Nanobody variants against a DUF4258 domain-containing protein from Clostridia: design notes

The target is a DUF4258 domain-containing protein from Clostridia, and the binder is a nanobody of 119 residues. Nothing here has been tested at the bench: every structure and every effect on binding comes from a structure prediction model. Numbering runs sequentially along each chain as shown.

Target sequence: MNQHGEYISLKVRFTFHAKKQMIERGIPEELVREAITNPGQVISQKTDISIFQILYRKDEKDYLLCVVARLQGELWLILTVYKTSKIKKYWGDHF
Starting nanobody: QVQLVESGGGLVQAGGTLKLSCAASGSDAVIDAMAWYRQAPGKQRELVASINIIGDTDYADSVKGRFTISKDNAENTLYLRMNSLKPEDTAVYYCKAAVIEEYDGYPYWGQGTQVTVSS

In silico complex, binder last:
Amino acid sequence: MNQHGEYISLKVRFTFHAKKQMIERGIPEELVREAITNPGQVISQKTDISIFQILYRKDEKDYLLCVVARLQGELWLILTVYKTSKIKKYWGDHF
Amino acid sequence: QVQLVESGGGLVQAGGTLKLSCAASGSDAVIDAMAWYRQAPGKQRELVASINIIGDTDYADSVKGRFTISKDNAENTLYLRMNSLKPEDTAVYYCKAAVIEEYDGYPYWGQGTQVTVSS
């Protein structure tokens, strides 16, 4: 919500598939939203599909969250989500 | 819709190698993950190996170090290279794809390819 009380449009929607994957993999919605708003890395898959990635720590172990999303106008539709501890495979080779 | 066609099965002696292929064709739907399952006579279908959209792989303990799953994204083709085959690997091998259509995911299965390993 902005400081003027105006309606704030949604920037993120979840597919039912993504919601199921989040539950199965223990990925909280707040972390998915953080990946979209403050990604550490974004990889284009196709014109309208991107993978948003952030690093996070849980139970003293580092993980990479990967959020696969489709751009629909001004909205990101979350298609699926993954987490992996194989961070170097996807991250450590950039600068 | 998505169609999956497996090939590459056959008869091979123990210790041998086979390479299975699964060609995916159909709509422009997003494929989240693909996997190989197998079903031996009198047993339930079991996961052998999987690969997801970001390229992470997973394997059943019984095949680790012997089988390799891979995917050709340009051709939407899934592979399973099977080395050091054992008689207990004898089964019908099925390709599965988790496909995202609009807002939900749907599993698609191939018809299967027979692998027979003689001792």
């Amino acid at each position: 919500m902005n400081q003027h009380g105006e309606y704030i449009s949604l920037k993120v929607r979840f597919t039912f598939h993504a919601k199921k994957q989040m539950i199965e993999r223990g990925i909280p919605e707040e972390l998915v939203r953080e990946a979209i708003t403050n990604p550490g890395q974004v990889i284009s898959q196709k014109t309208d599909i991107s993978i948003f990635q952030i690093l996070y720590r849980k139970d003293e172990k580092d993980y990479l969250l990967c959020v696969v999303a489709r751009l629909q106008g001004e909205l990101w539709l979350i298609l699926t989500v993954y987490k992996t501890s194989k961070i170097k495979k996807y991250w450590g080779d950039h600068f | 819709q998505v169609q999956l066609v497996e090939s590459g099965g056959g008869l091979v002696q123990a210790g041998g190698t086979l390479k299975l292929s699964c060609a995916a064709s159909g709509s422009d739907a997003v494929i989240d993950a693909m996997a190989w399952y197998r079903q031996a006579p009198g047993k339930q279908r079991e996961l052998v190996a999987s690969i997801n959209i970001i390229g992470d792989t997973d394997y059943a303990d019984s095949v680790k170090g012997r089988f390799t799953i891979s995917k050709d994204n340009a051709e939407n083709t899934l592979y399973l290279r099977m080395n050091s085959l054992k008689p207990e690997d004898t089964a019908v091998y099925y390709c599965k794809a988790a496909v995202i259509e609009e807002y939900d995911g749907y599993p698609y299965w191939g018809q299967g390819t027979q692998v027979t390993v003689s001792s």

In the starting model all three CDR loops touch the target. In CDR1, Val30 packs against target Ile49 and Leu79, while Asp32 hydrogen-bonds to target His17, Thr80 and Tyr82. In CDR2, Asn52, Ile53 and Ile54 lie against target Tyr82, with Ile53 also reaching Val68 and Ile54 reaching Cys66. The backbones of Ile54 and Gly55 hydrogen-bond to target Tyr90 and Lys89, and Asp56 bonds to Thr84 and Tyr90. In CDR3, Ile100 packs on target His17 and Leu79, Tyr103 packs on Thr15 and Leu77 and pairs backbone to backbone with Phe16 and His17, and Asp104 rests on Phe16 and forms a salt bridge with Lys20. This design is the first parent sequence; each variant below is compared with the parent sequence of its moment.

1. Against the parent sequence, the Y103D variant is predicted to tie on affinity. In CDR3, Tyr103 packs on target Thr15 and Leu77. Asp103 gives up Leu77 but packs on Thr15 and Phe16, keeps the backbone pairing with Phe16 and His17, and adds a side-chain hydrogen bond to the backbone of Phe16. The new polar contact may offset the lost aromatic surface. The parent sequence is unchanged.

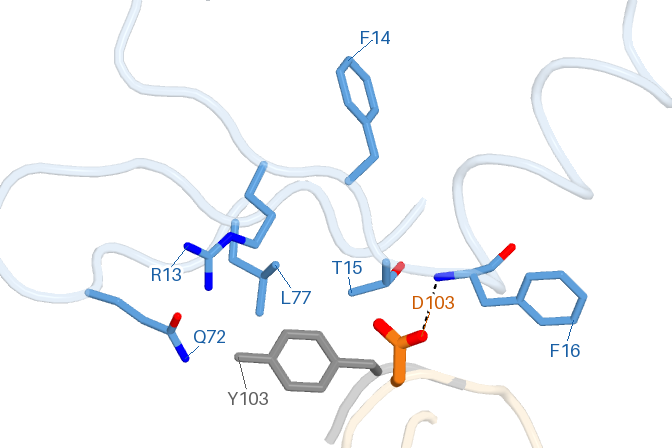
Close-up of Y103D, with the old side chain in gray, the new one in orange and target residues, among them Thr15, Phe16 and Leu77, in blue. In every panel, a dashed line is a polar contact in that particular model; the discussion ignores those that don't recur across predictions.

2. For binding to the target, E102L is predicted to be detrimental. Glu102, in CDR3, has only marginal contact with target Thr15 and Leu77. Leu102 packs on Thr15 and gains a backbone pairing with Phe16, yet Asp32 and Ile54 lose backbone hydrogen bonds to Tyr82 and Tyr90, and Tyr103 leaves Thr15. A greasy side chain gains local contact here, but the losses elsewhere may outweigh it. The parent sequence stays.

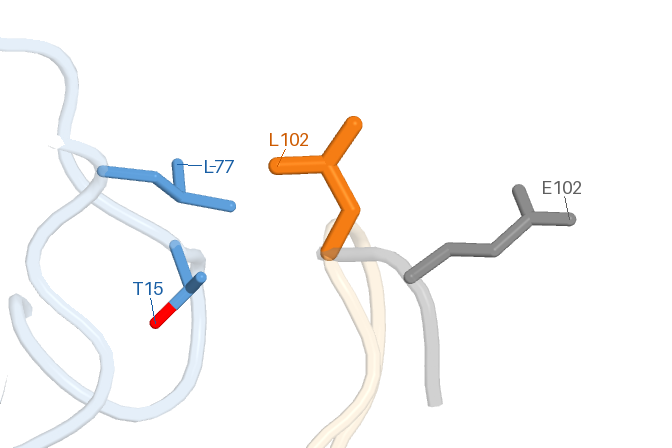
Close-up of E102L beside target Thr15 and Leu77.

3. I54F + D104G on the target: probable impairment, and a large one. In the parent sequence, Ile54 of CDR2 packs on target Cys66 and Tyr82, and Asp104 of CDR3 packs on Phe16 and pairs with Lys20. The model cannot settle on a placement for this variant, so no new contacts can be read. Glycine removes the negative charge facing Lys20, which may contribute, but the two replacements are not separated. Neither is kept.

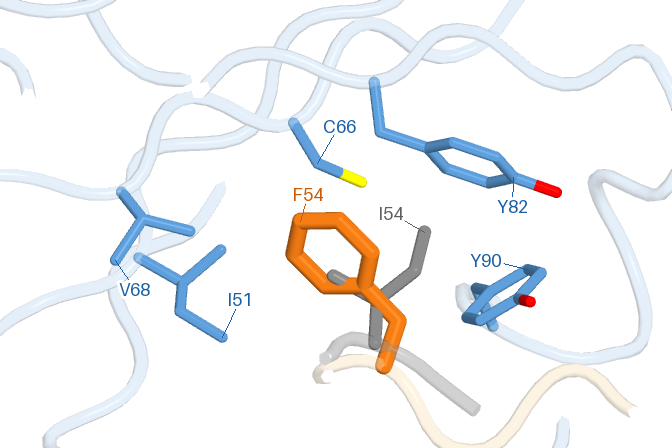
Close-up of I54F, with target residues including Cys66, Val68, Tyr82 and Tyr90.

4. Against the parent sequence, the D32E + Y103L variant is predicted to lose on affinity. In CDR1, Glu32 keeps the side-chain hydrogen bonds of Asp32 to target His17, Thr80 and Tyr82, but the backbone bond to Tyr82 is gone. In CDR3, Leu103 holds no lasting contact, where Tyr103 had packed on Thr15 and Leu77 and paired with Phe16 and His17. The missing CDR3 contacts are a plausible cause, though the pair cannot be divided. The parent sequence stays.

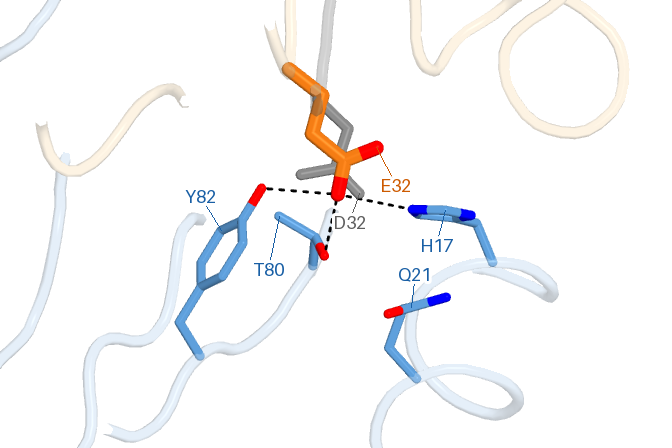
Close-up of D32E, with target residues including His17, Thr80 and Tyr82.

5. For binding to the target, T57I is predicted to be beneficial. Residue 57 sits in CDR2 at the rim of the interface. Thr57 only grazes target Lys86, and Ile57 only grazes Lys86 and Lys89. Elsewhere, Tyr103 gains a hydrogen bond to target Arg13, while the backbone of Ile54 loses its bond to Tyr90. These small shifts do not clearly explain the gain. T57I is carried forward, and the parent sequence now has Ile57.

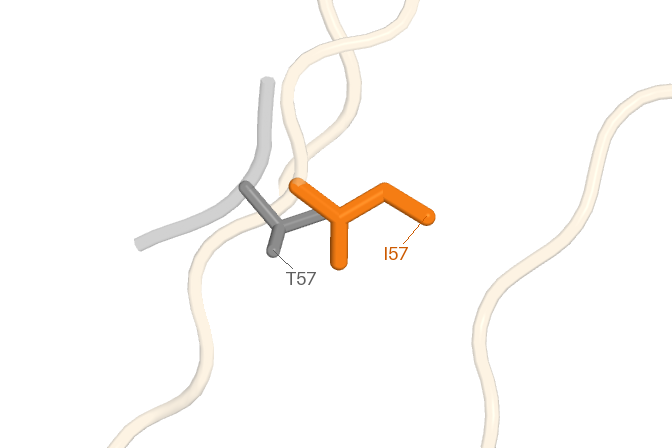
Close-up of T57I, where no target residue lies close enough to be drawn.

6. I100M on the target: probable impairment, again a large one. Ile100, in CDR3, packs on target His17 and Leu79; Met100 keeps only Leu79. Nearby, Tyr103 loses its bond to Arg13, its packing on Thr15 and its backbone pairing with His17. Methionine is also hydrophobic, so the longer, more flexible shape probably matters more than greasiness. Ile100 is retained.

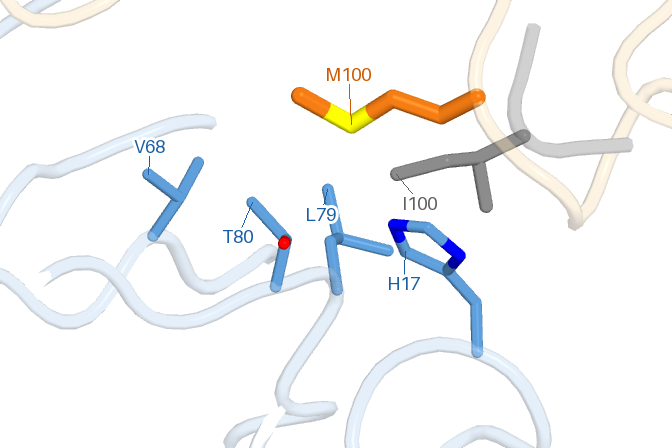
Close-up of I100M, with target residues including His17, Leu79 and Thr80.

7. Against the parent sequence, the I54M + G105I variant is predicted to lose on affinity. In CDR2, Met54 holds the contacts of Ile54 with target Ile51, Cys66 and Tyr82 and adds Tyr90. In CDR3, Gly105 scarcely meets His17, whereas Ile105 packs on it. Asp32, however, loses its hydrogen bond to His17, its packing on Thr80 and its backbone bond to Tyr82. Added bulk at His17 may disturb Asp32, but the model does not isolate either replacement. Both are dropped.

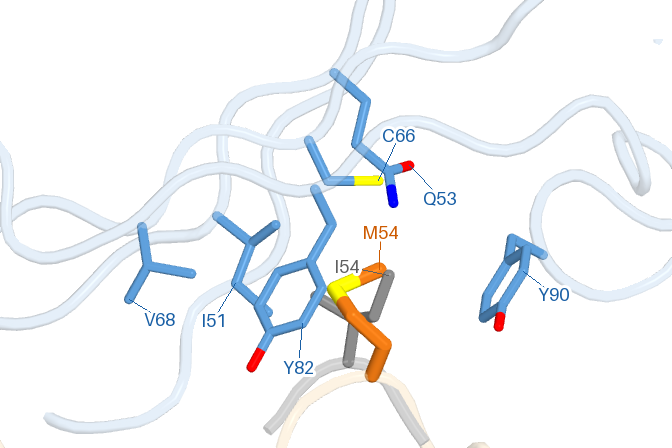
Close-up of I54M, with target residues including Ile51, Cys66, Tyr82 and Tyr90.

8. For binding to the target, Y103D, now placed beside Ile57, is predicted to be beneficial. Tyr103 in this parent sequence bonds to target Arg13 and packs on Thr15, Phe16 and Leu77. Asp103 gives up Arg13 and Leu77, keeps Thr15, Phe16 and the backbone pairing with Phe16 and His17, and adds a side-chain hydrogen bond to the backbone of Phe16. The same bond accompanies a tie in the Thr57 background, so it cannot be the whole explanation; the contacts do not show why the background matters. Y103D joins T57I in the parent sequence.

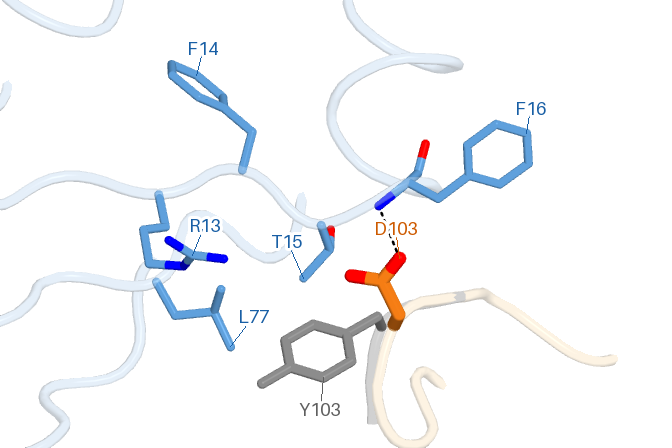
Close-up of Y103D, with target residues including Arg13, Thr15, Phe16 and Leu77.

9. E102G on the target: probable impairment. Both Glu102 and Gly102 make only slight contact with target Thr15, so the direct contacts say little. Next door, Asp103 loses its side-chain hydrogen bond to the backbone of Phe16. Like E102L, this replacement removes a negative charge, which may be unwelcome near a target surface carrying Arg13 and Lys20. Glu102 remains in the parent sequence.

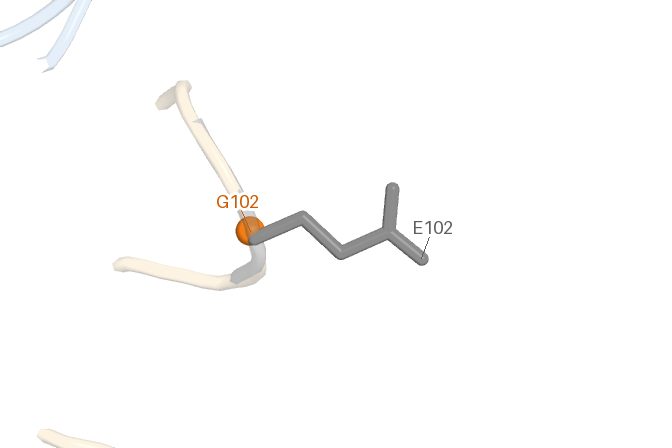
Close-up of E102G, where no target residue lies close enough to be drawn.

10. Against the parent sequence, the I53V + I100V variant is predicted to lose on affinity by a wide margin. Ile53 of CDR2 packs on target Val68 and Tyr82, and Ile100 of CDR3 on His17, Leu79 and Thr80. The variant's placement is too uncertain to read contacts from. Both replacements trim a hydrophobic side chain, so lost packing is a reasonable suspicion, but the share of each is unknown at this point. The parent sequence stays.

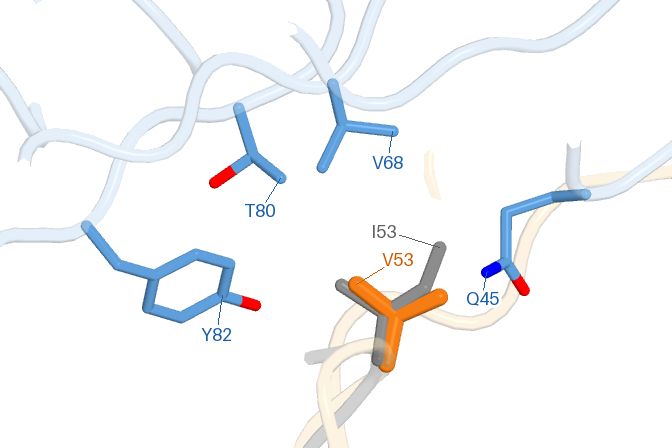
Close-up of I53V, with target residues including Val68, Thr80 and Tyr82.

11. For binding to the target, D104Y is predicted to be neutral. In this parent sequence, Asp104 of CDR3 packs on target Phe16, and Tyr104 does the same. Tyrosine gives up the negative charge but offers an aromatic ring that suits Phe16, and the two effects may balance. The variant is not adopted, and Asp104 remains.

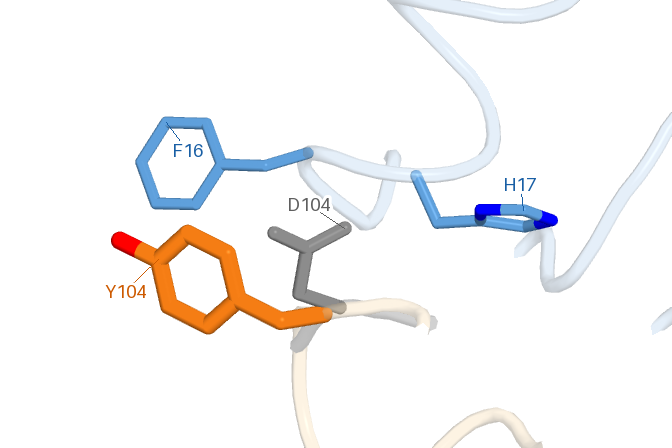
Close-up of D104Y beside target Phe16 and His17.

12. V30T + N52G on the target: probable impairment, and a large one. Val30 of CDR1 packs on target Ile49 and Leu79, and Asn52 of CDR2 packs on Tyr82. The model finds no dependable placement for the variant. Threonine is more polar than valine, and glycine has no side chain to lay on Tyr82, so weaker packing at either site could contribute. The two are not tested apart, and neither is kept.

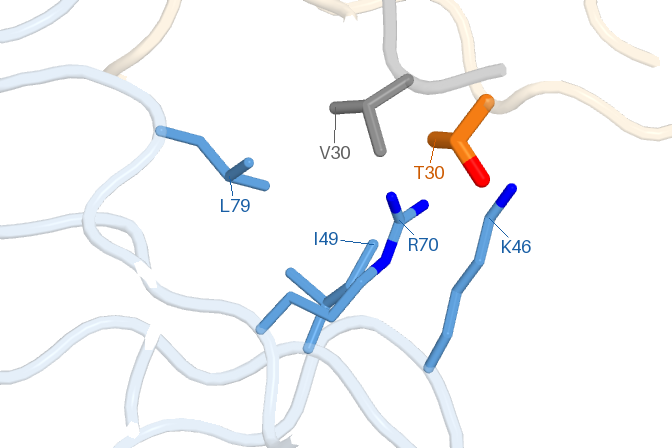
Close-up of V30T, laid onto the parent's pose, with target residues including Lys46, Ile49 and Leu79.

13. Against the parent sequence, the I53V variant is predicted to lose on affinity, again heavily. Ile53 packs on target Val68 and Tyr82; Val53 keeps Tyr82 and loses Val68. Valine is hydrophobic but smaller, and probably fills this spot less well. I53V alone is therefore enough for a large predicted loss, while the part played by I100V in the earlier pair stays open. Ile53 is retained.

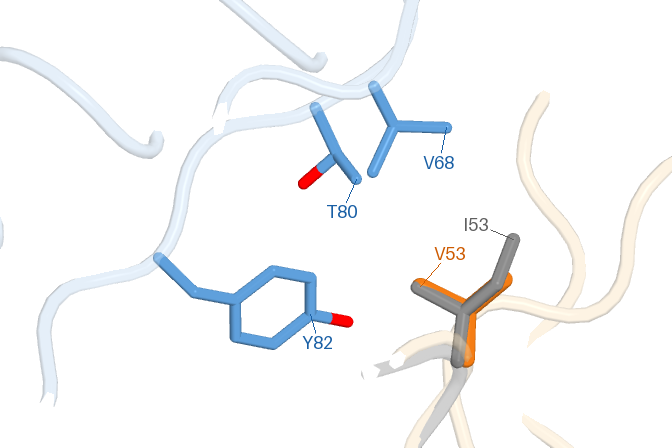
Close-up of I53V beside target Val68, Thr80 and Tyr82.

14. For binding to the target, N52F + I54W is predicted to be strongly detrimental. Asn52 packs on target Tyr82, and Ile54 packs on Ile51, Cys66 and Tyr82. With two large aromatic residues in CDR2, the model no longer places the binder confidently. Excess bulk is a likely difficulty, but this pair does not show which replacement causes it. The parent sequence stays.

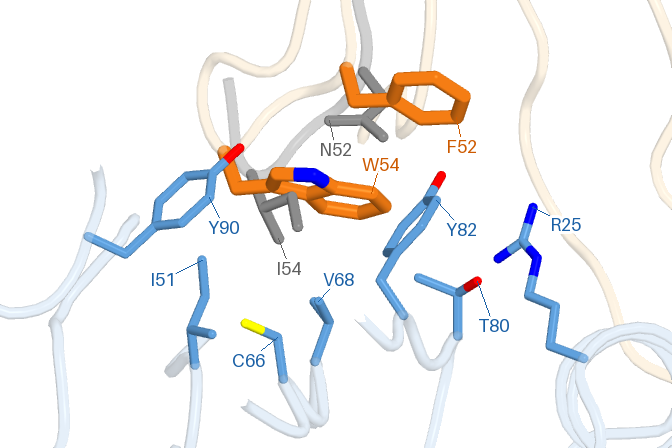
Close-up of N52F and I54W, laid onto the parent's pose, with target residues including Ile51, Cys66, Val68 and Tyr82.

15. D56A + I57T on the target: probable wash. Asp56 of CDR2 hydrogen-bonds to target Tyr90 through both side chain and backbone; Ala56 packs on Tyr90 instead. Thr57, the starting residue restored, only brushes Lys89 and Tyr90, much as Ile57 brushes Lys89. Packing by the small, nonpolar alanine may make up for the lost hydrogen bonds, though opposing effects at the two positions could also cancel. The parent sequence keeps Asp56 and Ile57.

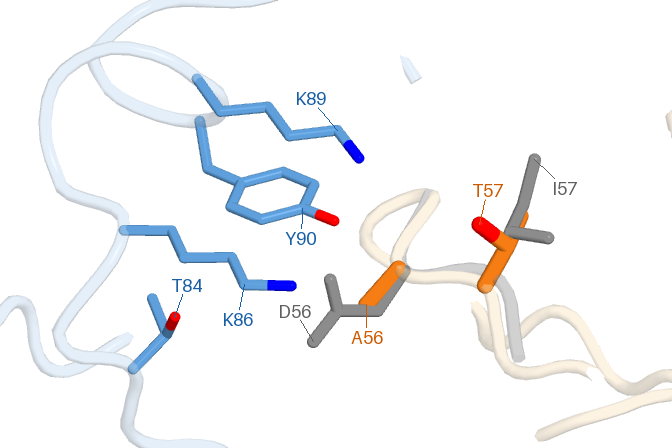
Close-up of D56A and I57T, with target residues Thr84, Lys86, Lys89 and Tyr90.

16. Against the parent sequence, the I54W variant is predicted to lose on affinity by a wide margin. Ile54 packs on target Ile51, Cys66 and Tyr82, and with Trp54 the model offers no reliable placement. Tryptophan is probably too large for the space isoleucine occupies. This replacement is harmful by itself in the model, which leaves the effect of N52F unresolved. Ile54 is retained.

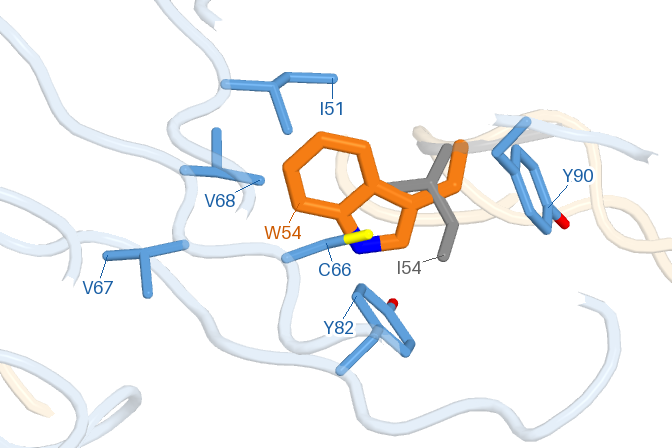
Close-up of I54W, laid onto the parent's pose, with target residues including Ile51, Cys66, Tyr82 and Tyr90.

17. For binding to the target, D32G is predicted to be strongly detrimental. Asp32 of CDR1 hydrogen-bonds to target His17, Thr80 and Tyr82, packs on Thr80 and adds a backbone bond to Tyr82. Gly32 has no side chain to make the polar contacts, and the predicted placement becomes unreliable. Losing that group of hydrogen bonds is the likely reason. Asp32 stays.

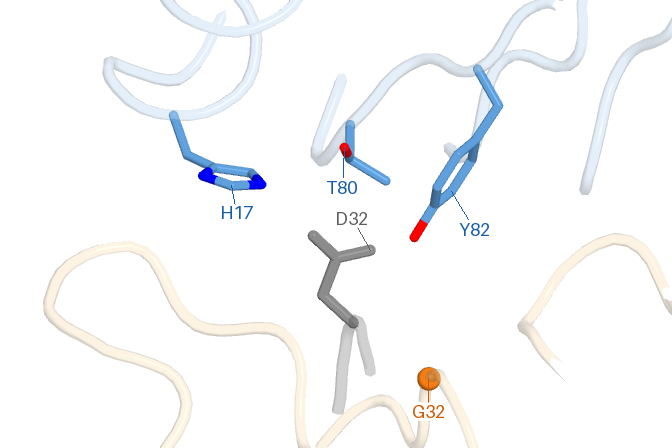
Close-up of D32G beside target His17, Thr80 and Tyr82.

18. A29L + G55D on the target: probable improvement. Ala29 of CDR1 has no lasting target contact, while Leu29 forms a backbone hydrogen bond to target Lys46. In CDR2, Asp55 keeps the backbone bond of Gly55 to Lys89, and neighboring Asp56 gains a salt bridge with Lys86. Added negative charge near Lys86 and Lys89 may help, but the two replacements are not separated. Both enter the parent sequence.

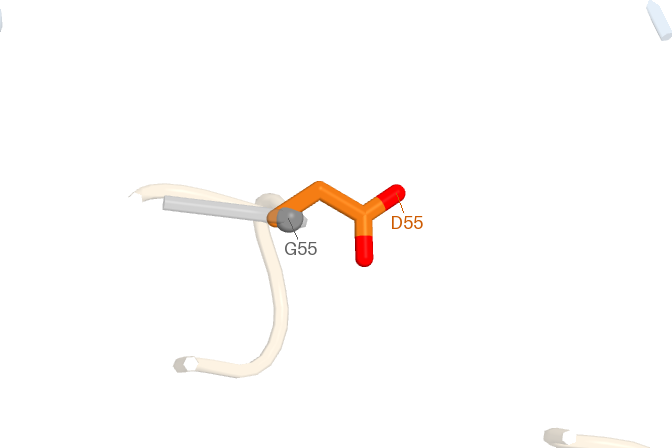
Close-up of G55D, where no target residue lies close enough to be drawn.

The best design overall is this last parent sequence, which carries A29L, G55D, T57I and Y103D and is predicted to bind far better than the starting nanobody.

Final nanobody: QVQLVESGGGLVQAGGTLKLSCAASGSDLVIDAMAWYRQAPGKQRELVASINIIDDIDYADSVKGRFTISKDNAENTLYLRMNSLKPEDTAVYYCKAAVIEEDDGYPYWGQGTQVTVSS

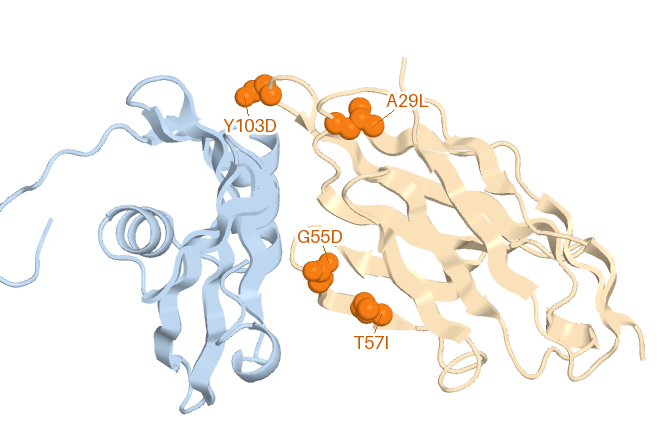
The whole final complex, with the target in pale blue, the binder in pale orange and the side chains that differ from the start as orange spheres.

What this target wants from a binder, as far as the predictions go, is a close hydrophobic fit surrounded by well-placed polar and acidic groups. They favor isoleucine at binder positions 53, 54 and 100, against a surface that includes target Ile51, Cys66, Val68, Leu79 and Tyr82. Hydrophobicity alone is not enough: valine at 53, tryptophan at 54 and methionine at 100 each bring a large predicted loss on their own. Phenylalanine and methionine at 54, and valine at 100, appear only in losing pairs, so their own effects remain uncertain.

At position 32 the predictions favor aspartate, which bonds to target His17, Thr80 and Tyr82; glycine is to be avoided, and glutamate is unresolved. Val30 and Asn52 supply packing on Ile49 and Tyr82, but they are tested only in pairs, so keeping them is the cautious choice.

Along CDR3, Glu102 is worth keeping despite its slight contact, since both leucine and glycine are predicted to weaken binding. Aspartate at 103 is at least tolerated and looks better beside Ile57. Position 104 accepts aspartate or tyrosine against Phe16, while glycine there is seen only in a failing pair.

At the lysine-bearing edge, Asp55 and Asp56 suit target Lys86 and Lys89, though Asp55 is credited only together with Leu29, and Ala56 ties when paired with Thr57. Isoleucine at 57 is favored when tested alone, but that tie leaves its value in the later background less certain.